# Redesigning a minibinder against a nucleotidyltransferase family protein

The target is a nucleotidyltransferase family protein from a Chloroflexota bacterium.

Target sequence: MGIDEVIGSKRQAVLDLAEKHGAKNLRVFGSVARGEAGPDSDIDLLVEWDMARISAWGGSRLDIELQHLLGRPVDITTENGLHWYIREQVLSEAVAL

Starting binder sequence: MNIEELLELIKELIKEAKKFLIKLLKKKDKSEEHQELIQIVKNFIKFLREVYTYVVKNPDKFKDKDILEMYFDKLKEIKADFEEEIKKFQ

A model of the two together, with the target as the first chain:
Amino acid sequence: MGIDEVIGSKRQAVLDLAEKHGAKNLRVFGSVARGEAGPDSDIDLLVEWDMARISAWGGSRLDIELQHLLGRPVDITTENGLHWYIREQVLSEAVAL
Amino acid sequence: MNIEELLELIKELIKEAKKFLIKLLKKKDKSEEHQELIQIVKNFIKFLREVYTYVVKNPDKFKDKDILEMYFDKLKEIKADFEEEIKKFQ
Repeated sequence: MGIDEVIGSKRQAVLDLAEKHGAKNLRVFGSVARGEAGPDSDIDLLVEWDMARISAWGGSRLDIELQHLLGRPVDITTENGLHWYIREQVLSEAVAL
Repeated sequence: MNIEELLELIKELIKEAKKFLIKLLKKKDKSEEHQELIQIVKNFIKFLREVYTYVVKNPDKFKDKDILEMYFDKLKEIKADFEEEIKKFQ
């Protein structure tokens, strides 16, 4: 499964939740971005935190709210949080929302 | 205030968040609310570590006093909110 099957019509709702928490530049990577996701695959989401707008606890509720919205676990990371070995590959495959 | 003080603030926050996480993990509570709180605290620690790394890797950006002050003020606000939430936990 790819992005259209996993996120589908909920794209704007994902962007609205991200805005609420001060997350921007949302990109999907991993199995969903490659079209290889199974029914139980996590959604790997790359974000950039806007420090001026970030919500309480540093946006820590965003993955939980996205999981409720999408019905799948969401793993949120940043470019700096990527392991150096995979960083270039992840950035090259990432698909903007 | 200076970049070293900012890094110490972040380290203090990480230390306190890890203490709280340990308390949450020791509590035998399988409710969805308790499990979500554990995840929220894990996410908070991850965020703080990423901020710490960003500051360490970008010292020239933090020579800008406006950027340095904004990070300090935001992290102090986050710290106050975190400490308030810890006090509610029992």

All structures and outcomes here are computed predictions, untested by experiment.

## Candidate 1

Problem: In the starting binder, Phe44 on helix 2 rests against target Trp57, and its backbone hydrogen-bonds to target Ser60. Met70 on helix 4 touches target Met51 and Ala52. Would the binder bind better or worse after Phe44→Leu and Met70→Arg?

Solution: Neither; predicted binding is similar. Leu44 still meets Trp57, while Arg70 only grazes Ala52. A new salt bridge between binder Glu36 and target Arg61 may offset the losses. The starting design remains the current lead.

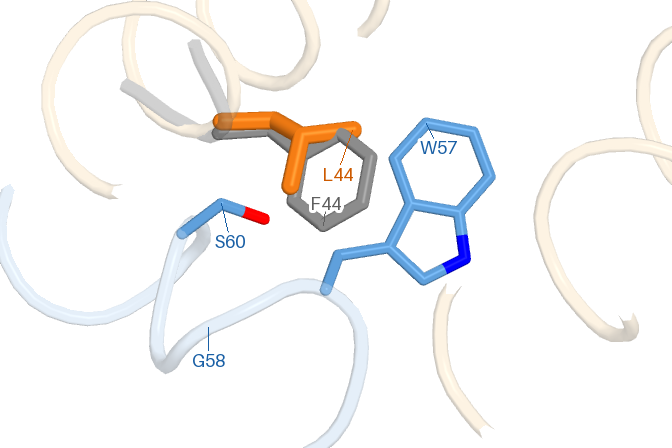
Phe44→Leu, with the old side chain gray, the new one orange, and target Trp57, Gly58 and Ser60 blue. The close-ups each come from a single predicted structure, whose polar contacts are dashed; the description keeps to bonds found in a majority of the models.

## Candidate 2

Problem: Binder Phe44 and Glu85, the latter on helix 4, both touch target Trp57. Does the variant with Phe44→Pro and Glu85→Trp hold the target more tightly?

Solution: Seemingly not; its predicted grip loosens greatly, and the current lead stays. Both new residues reach Trp57, so contacts explain little. Proline lacks the backbone hydrogen a helix needs and may disrupt helix 2.

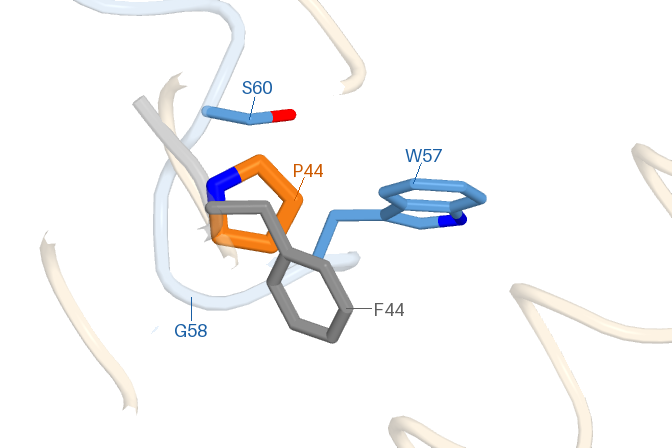
Phe44→Pro beside target Trp57, Gly58 and Ser60.

## Candidate 3

Problem: Binder Glu36 on helix 2 lies against target Ile64, and binder Glu85 against target Trp57. Do Glu36→Thr and Glu85→Phe make this a weaker binder?

Solution: No, computed binding is essentially unchanged, and the current lead is kept. Thr36 hardly reaches Ile64, and Phe85 maintains the Trp57 contact. Unless the effects cancel, neither glutamate seems essential.

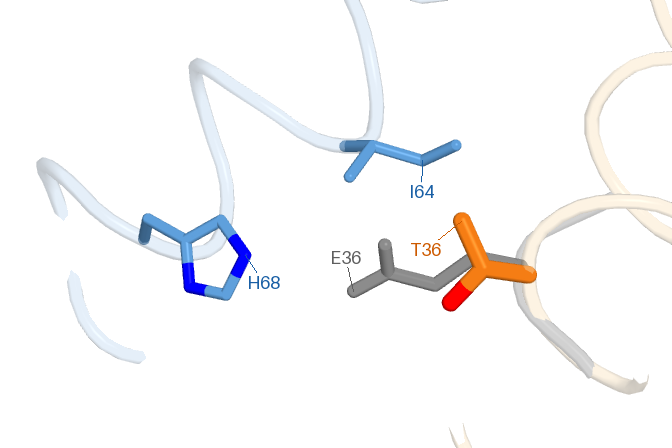
Glu36→Thr near target Ile64 and His68.

## Candidate 4

Problem: Binder Phe44 contacts target Trp57 and Ser60, while Lys74 on helix 4 lies along target Met51 and Ile54. Do Phe44→Glu and Lys74→Gln leave affinity intact?

Solution: Yes, predicted affinity is about the same, so the current lead stands. Glu44 preserves both contacts, suggesting that a ring is dispensable here. Gln74 keeps Met51 and trades Ile54 for a hydrogen bond to the backbone of target Ala52.

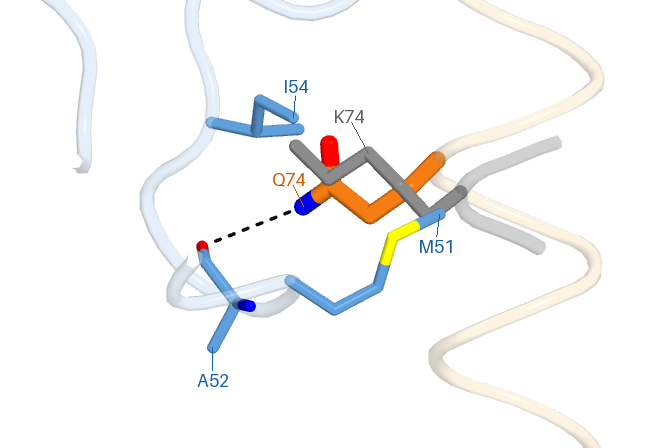
Lys74→Gln beside target Met51, Ala52 and Ile54.

## Candidate 5

Problem: On binder helix 2, Gln39 brushes target Asp63 and Ile64, and Phe47 nestles among target Trp49, Met51, Ile54 and Gly58. If built, would a variant with Gln39→Tyr and Phe47→Tyr beat the current lead at binding?

Solution: Probably not; it is predicted to fall short and is dropped. Tyr39 gains a hydrogen bond to Asp63 and closer packing, but Tyr47 loses Met51. Its added hydroxyl may suit this largely nonpolar patch poorly, though either substitution could be responsible.

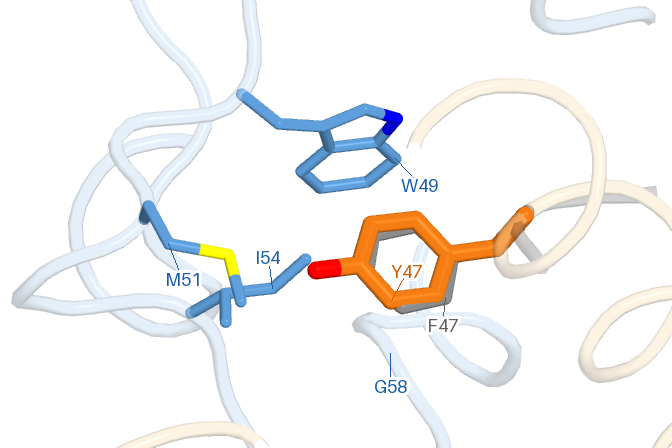
Phe47→Tyr among target Trp49, Met51, Ile54 and Gly58.

## Candidate 6

Problem: Binder Lys46 on helix 2 hydrogen-bonds to the backbone of target Ile76, and Tyr71 on helix 4 leans on target Met51. Do Lys46→Met and Tyr71→Met strengthen the binder's hold?

Solution: No, modelled binding gets much weaker, and neither is kept. Met46 cannot make that hydrogen bond, and Met71 only skims Met51 and Ile54. Binder Phe47, Met70 and Lys74 also lose Met51, so looser packing around it probably contributes, despite some new contacts nearby.

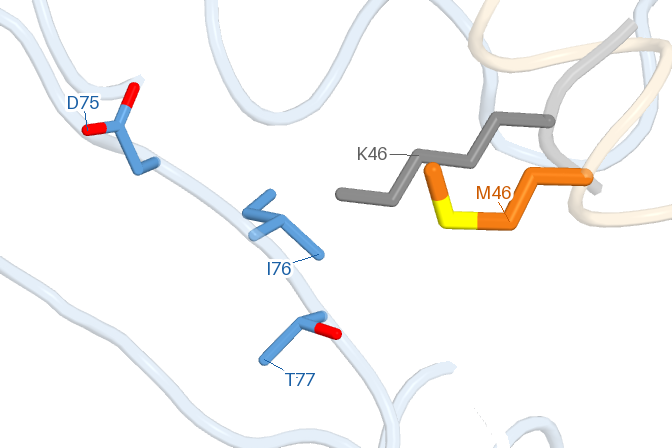
Lys46→Met near target Asp75, Ile76 and Thr77.

## Candidate 7

Problem: Binder Phe20 on helix 1 just reaches target Trp57, which binder Phe44 contacts fully. Would binding be better or worse after Phe20→Met and Phe44→Tyr?

Solution: Neither; it is expected to be similar, leaving the current lead in place. Met20 makes no lasting target contact, while Tyr44 keeps a ring against Trp57. The glancing Phe20 contact seems to matter little.

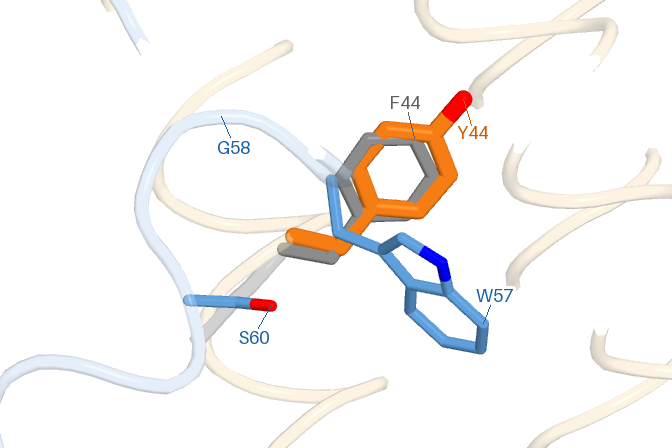
Phe44→Tyr beside target Trp57, Gly58 and Ser60.

## Candidate 8

Problem: On binder helix 4, Ile78 scarcely reaches target loop residues Ile54, Trp57 and Gly58, and Glu85 touches Trp57. Does the variant with Ile78→Phe and Glu85→Asp hold on more tightly?

Solution: Seemingly yes; predicted binding improves, and this becomes the current lead. Phe78 settles against target Ile54, Ala56, Trp57 and Gly58, while Asp85 adds a hydrogen bond to Trp57. The larger ring plausibly fills a gap, and the shorter acid may be better placed for the indole NH. Their separate contributions are unknown.

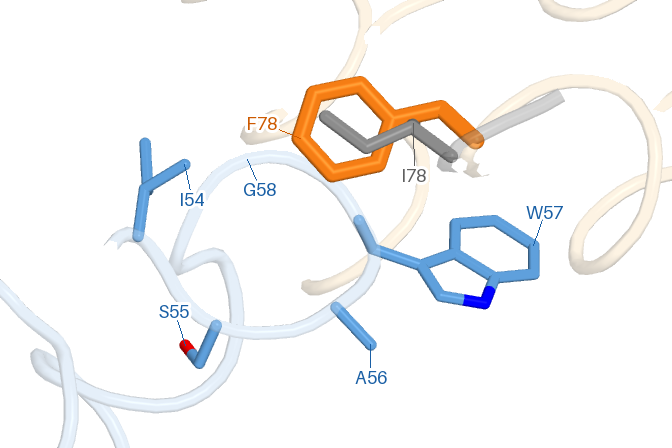
Ile78→Phe along the target loop from Ile54 to Gly58.

## Candidate 9

Problem: Binder Phe44 still rests on target Trp57, and Asp81 on helix 4 grazes target Ala56. Do Phe44→Gln and Asp81→Gln make this a weaker binder?

Solution: Yes, weaker in the prediction, so both are discarded. Gln81 reaches Trp57, but Gln44 hardly does, and binder Ile40 and Val41 lose it. Since glutamate at 44 is tolerated in candidate 4, lost packing on Trp57 is a likelier cause than polarity alone.

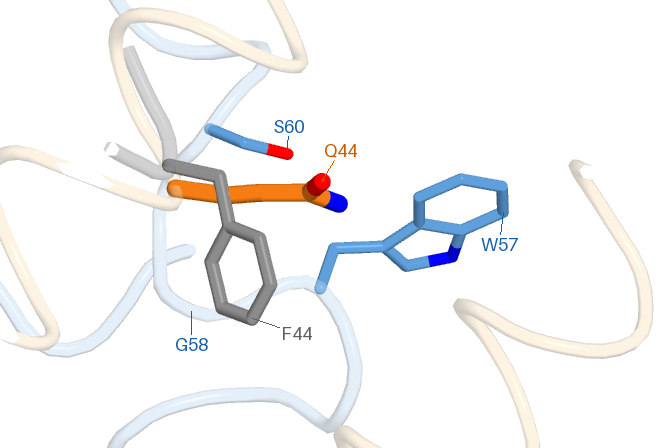
Phe44→Gln beside target Trp57, Gly58 and Ser60.

## Candidate 10

Problem: Binder Ile40 on helix 2 touches target Trp57, Arg61 and Ile64, and binder Phe47 occupies its nonpolar patch. Do Ile40→Tyr and Phe47→Asn leave affinity intact?

Solution: No, predicted affinity drops sharply, and the current lead stays. Tyr40 retains its neighbors and adds a hydrogen bond to Arg61. Asn47 hydrogen-bonds to the backbone of target Gly58 but gives up all the ring's packing, probably the greater loss.

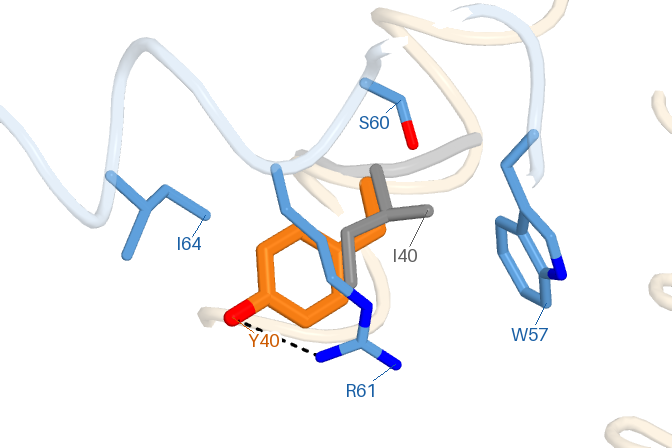
Ile40→Tyr among target Trp57, Ser60, Arg61 and Ile64.

## Candidate 11

Problem: Binder Glu36 meets target Ile64, and binder Phe47 meets target Trp49, Met51, Ile54 and Gly58. Would a variant built with Glu36→Tyr and Phe47→Ser beat the current lead?

Solution: Probably not; it is predicted to fall far short and is set aside. The binder cannot be placed reliably on the target, so its contacts are unknown. Small, polar serine may leave the nonpolar patch unfilled.

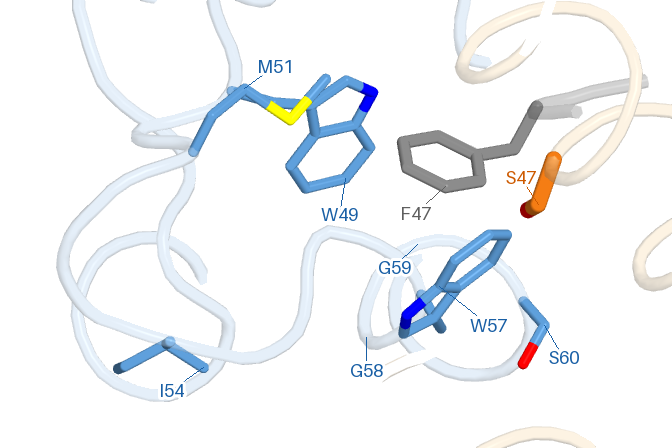
Phe47→Ser with nearby target residues, including Trp49, Met51, Ile54 and Gly58.

## Candidate 12

Problem: Binder Asn43 on helix 2 hydrogen-bonds to target Asp63 and the backbone of target Ser60. Binder Met70 touches target Met51. Do Asn43→Asp and Met70→Tyr strengthen the hold?

Solution: No, computed binding gets weaker, and neither carries forward. Asp43 loses both hydrogen bonds and puts a negative charge near Asp63. That likely outweighs the gains, which include a hydrogen bond from Tyr70 to the backbone of target Ile54.

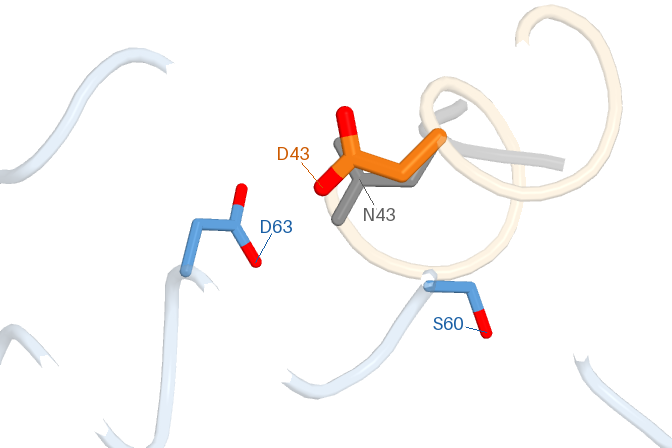
Asn43→Asp beside target Ser60 and Asp63.

## Candidate 13

Problem: Binder Tyr71 leans on target Met51, and binder Asp85 hydrogen-bonds to target Trp57. Would the design bind better or worse after Tyr71→Leu and Asp85→Ile?

Solution: Worse, according to the prediction, so the current lead stands. Leu71 scarcely reaches Met51, and Ile85 touches Trp57 without the hydrogen bond. Either loss could matter, and new polar contacts with target Arg61 and His68 apparently fail to compensate.

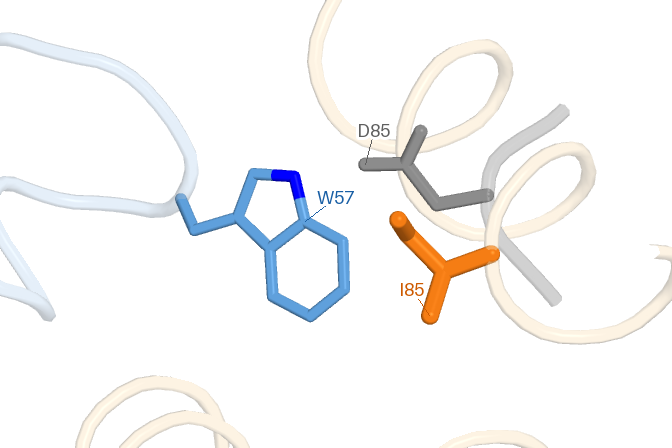
Asp85→Ile beside target Trp57.

## Candidate 14

Problem: Binder Glu36 touches target Ile64, while binder Phe78 covers target Ile54, Ala56, Trp57 and Gly58. Does the variant with Glu36→Ala and Phe78→Glu grip more tightly?

Solution: Seemingly not; its modelled grip is far looser, and it is dropped. Ala36 only brushes Ile64, as the tolerated Thr36 does, so suspicion falls on Glu78. It hydrogen-bonds to the backbone of Trp57 and Gly58, but loses most of the ring's packing and probably pays a cost for burying its charge.

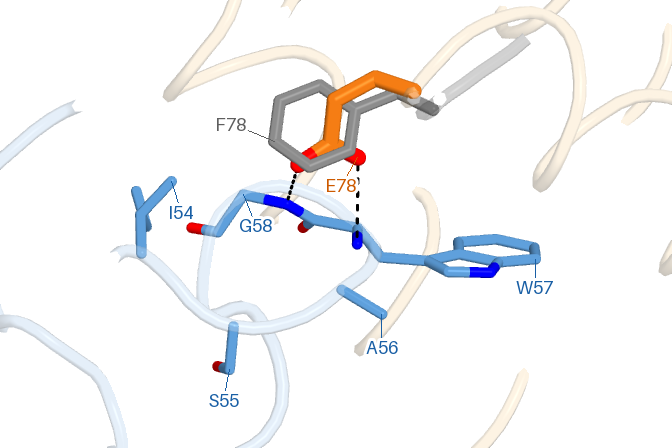
Phe78→Glu along the target loop from Ile54 to Gly58.

## Candidate 15

Problem: On binder helix 4, Ile67 has no persistent target contact, and Met70 touches target Met51. Do Ile67→Lys and Met70→Leu make this a weaker binder?

Solution: No, it is predicted to be a stronger one, and it becomes the current lead. Leu70 contacts both Met51 and Ala52 of the target, while Lys67 stays unengaged. Leucine may fit the loop more snugly, and lysine may suit a solvent-facing site, but the small contact change does not settle the cause.

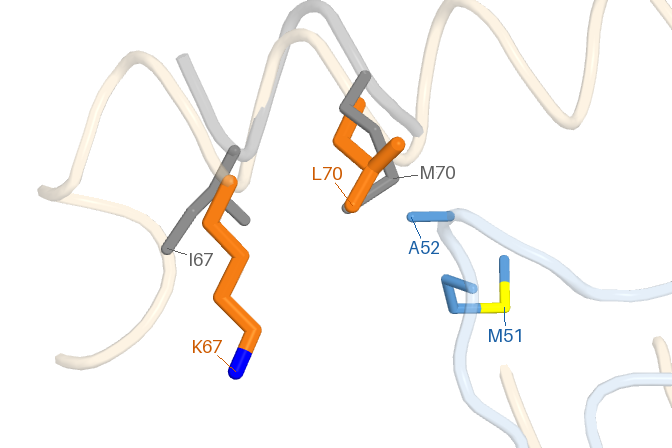
Met70→Leu and Ile67→Lys, shown with target Met51 and Ala52.

## Candidate 16

Problem: Binder Phe47 still contacts target Trp49, Met51, Ile54 and Gly58, whereas binder Arg49 on helix 2 has no stable target partner. Do Phe47→Ile and Arg49→Lys leave affinity intact?

Solution: No, computed affinity drops, and the current lead is retained. Ile47 keeps Trp49 and Gly58 but misses Met51 and Ile54, and Lys49 gains no contact. Being hydrophobic seems insufficient at 47 without the ring's reach.

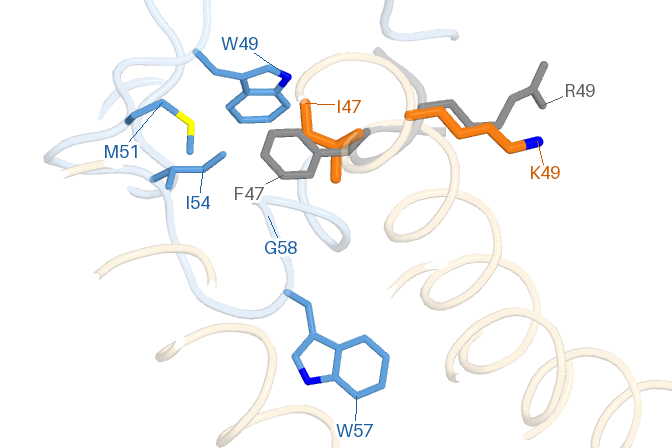
Phe47→Ile and Arg49→Lys, shown with target Trp49, Met51, Ile54, Trp57 and Gly58.

## Candidate 17

Problem: Binder Glu50 on helix 2 hydrogen-bonds to target Thr78 and, through its backbone, Asn80, and touches target Gly81. Binder Phe78 covers target Ile54, Ala56 and Gly58. If built, would a variant with Glu50→Leu and Phe78→Ser beat the current lead?

Solution: Probably not; its predicted binding falls short, so it is discarded. Leu50 loses both hydrogen bonds, and Ser78 merely grazes target Trp57. Lost polar bonding and lost packing may both contribute.

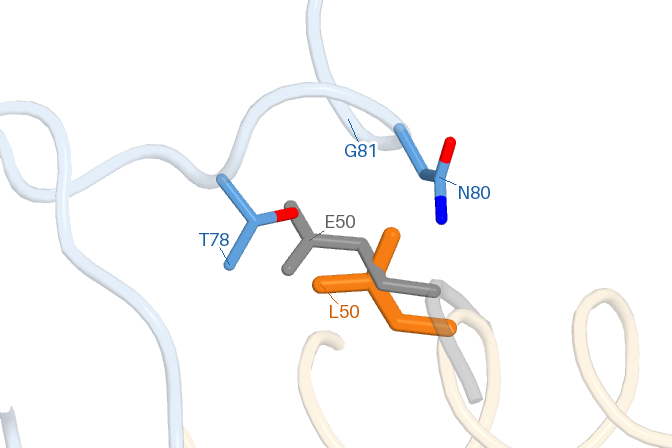
Glu50→Leu near target Thr78, Asn80 and Gly81.

## What this target wants from a binder

The best design is candidate 15, which carries Ile67→Lys, Met70→Leu, Ile78→Phe and Glu85→Asp. It is predicted to bind far better than the start, with a confidently modelled interface.

Final binder sequence: MNIEELLELIKELIKEAKKFLIKLLKKKDKSEEHQELIQIVKNFIKFLREVYTYVVKNPDKFKDKDKLELYFDKLKEFKADFEEDIKKFQ

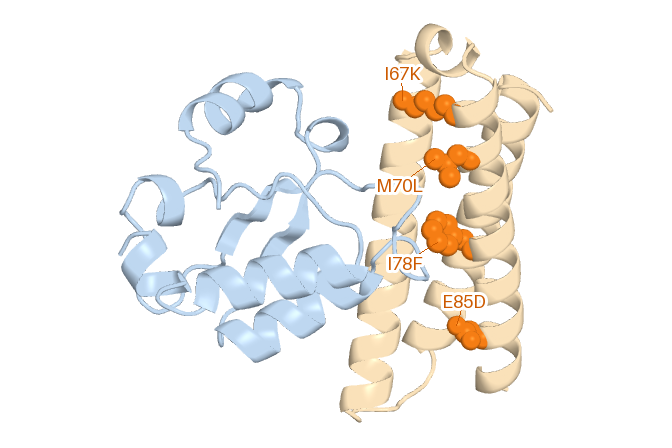
The final complex, with the target pale blue, the binder pale orange and the substituted side chains as orange spheres.

The predictions favor a binder whose helices 2 and 4 pack closely around the target loop from Trp49 to Gly58. Because substitutions come in pairs, preferences at single positions are inferences. The clearest are phenylalanines at binder positions 47 and 78, since every candidate replacing either fares worse. Binder Leu70 and Tyr71 supply favored packing on target Met51, while binder Ile40, Val41, Phe44 and Phe82 surround target Trp57.

Around this core, the predictions favor matched polar groups on the binder: neutral Asn43 for target Ser60 and Asp63, positive Lys46 for target Asp75 and the Ile76 backbone, and the acceptors Glu50 and Asp85 for target Thr78 and Trp57, respectively.

There is some freedom, as threonine at binder position 36 and leucine, glutamate or tyrosine at 44 are tolerated in the starting design. The predictions discourage proline within helix 2, a negative charge facing target Asp63, small or charged side chains at binder position 78, and trading aromatic packing for a hydrogen bond.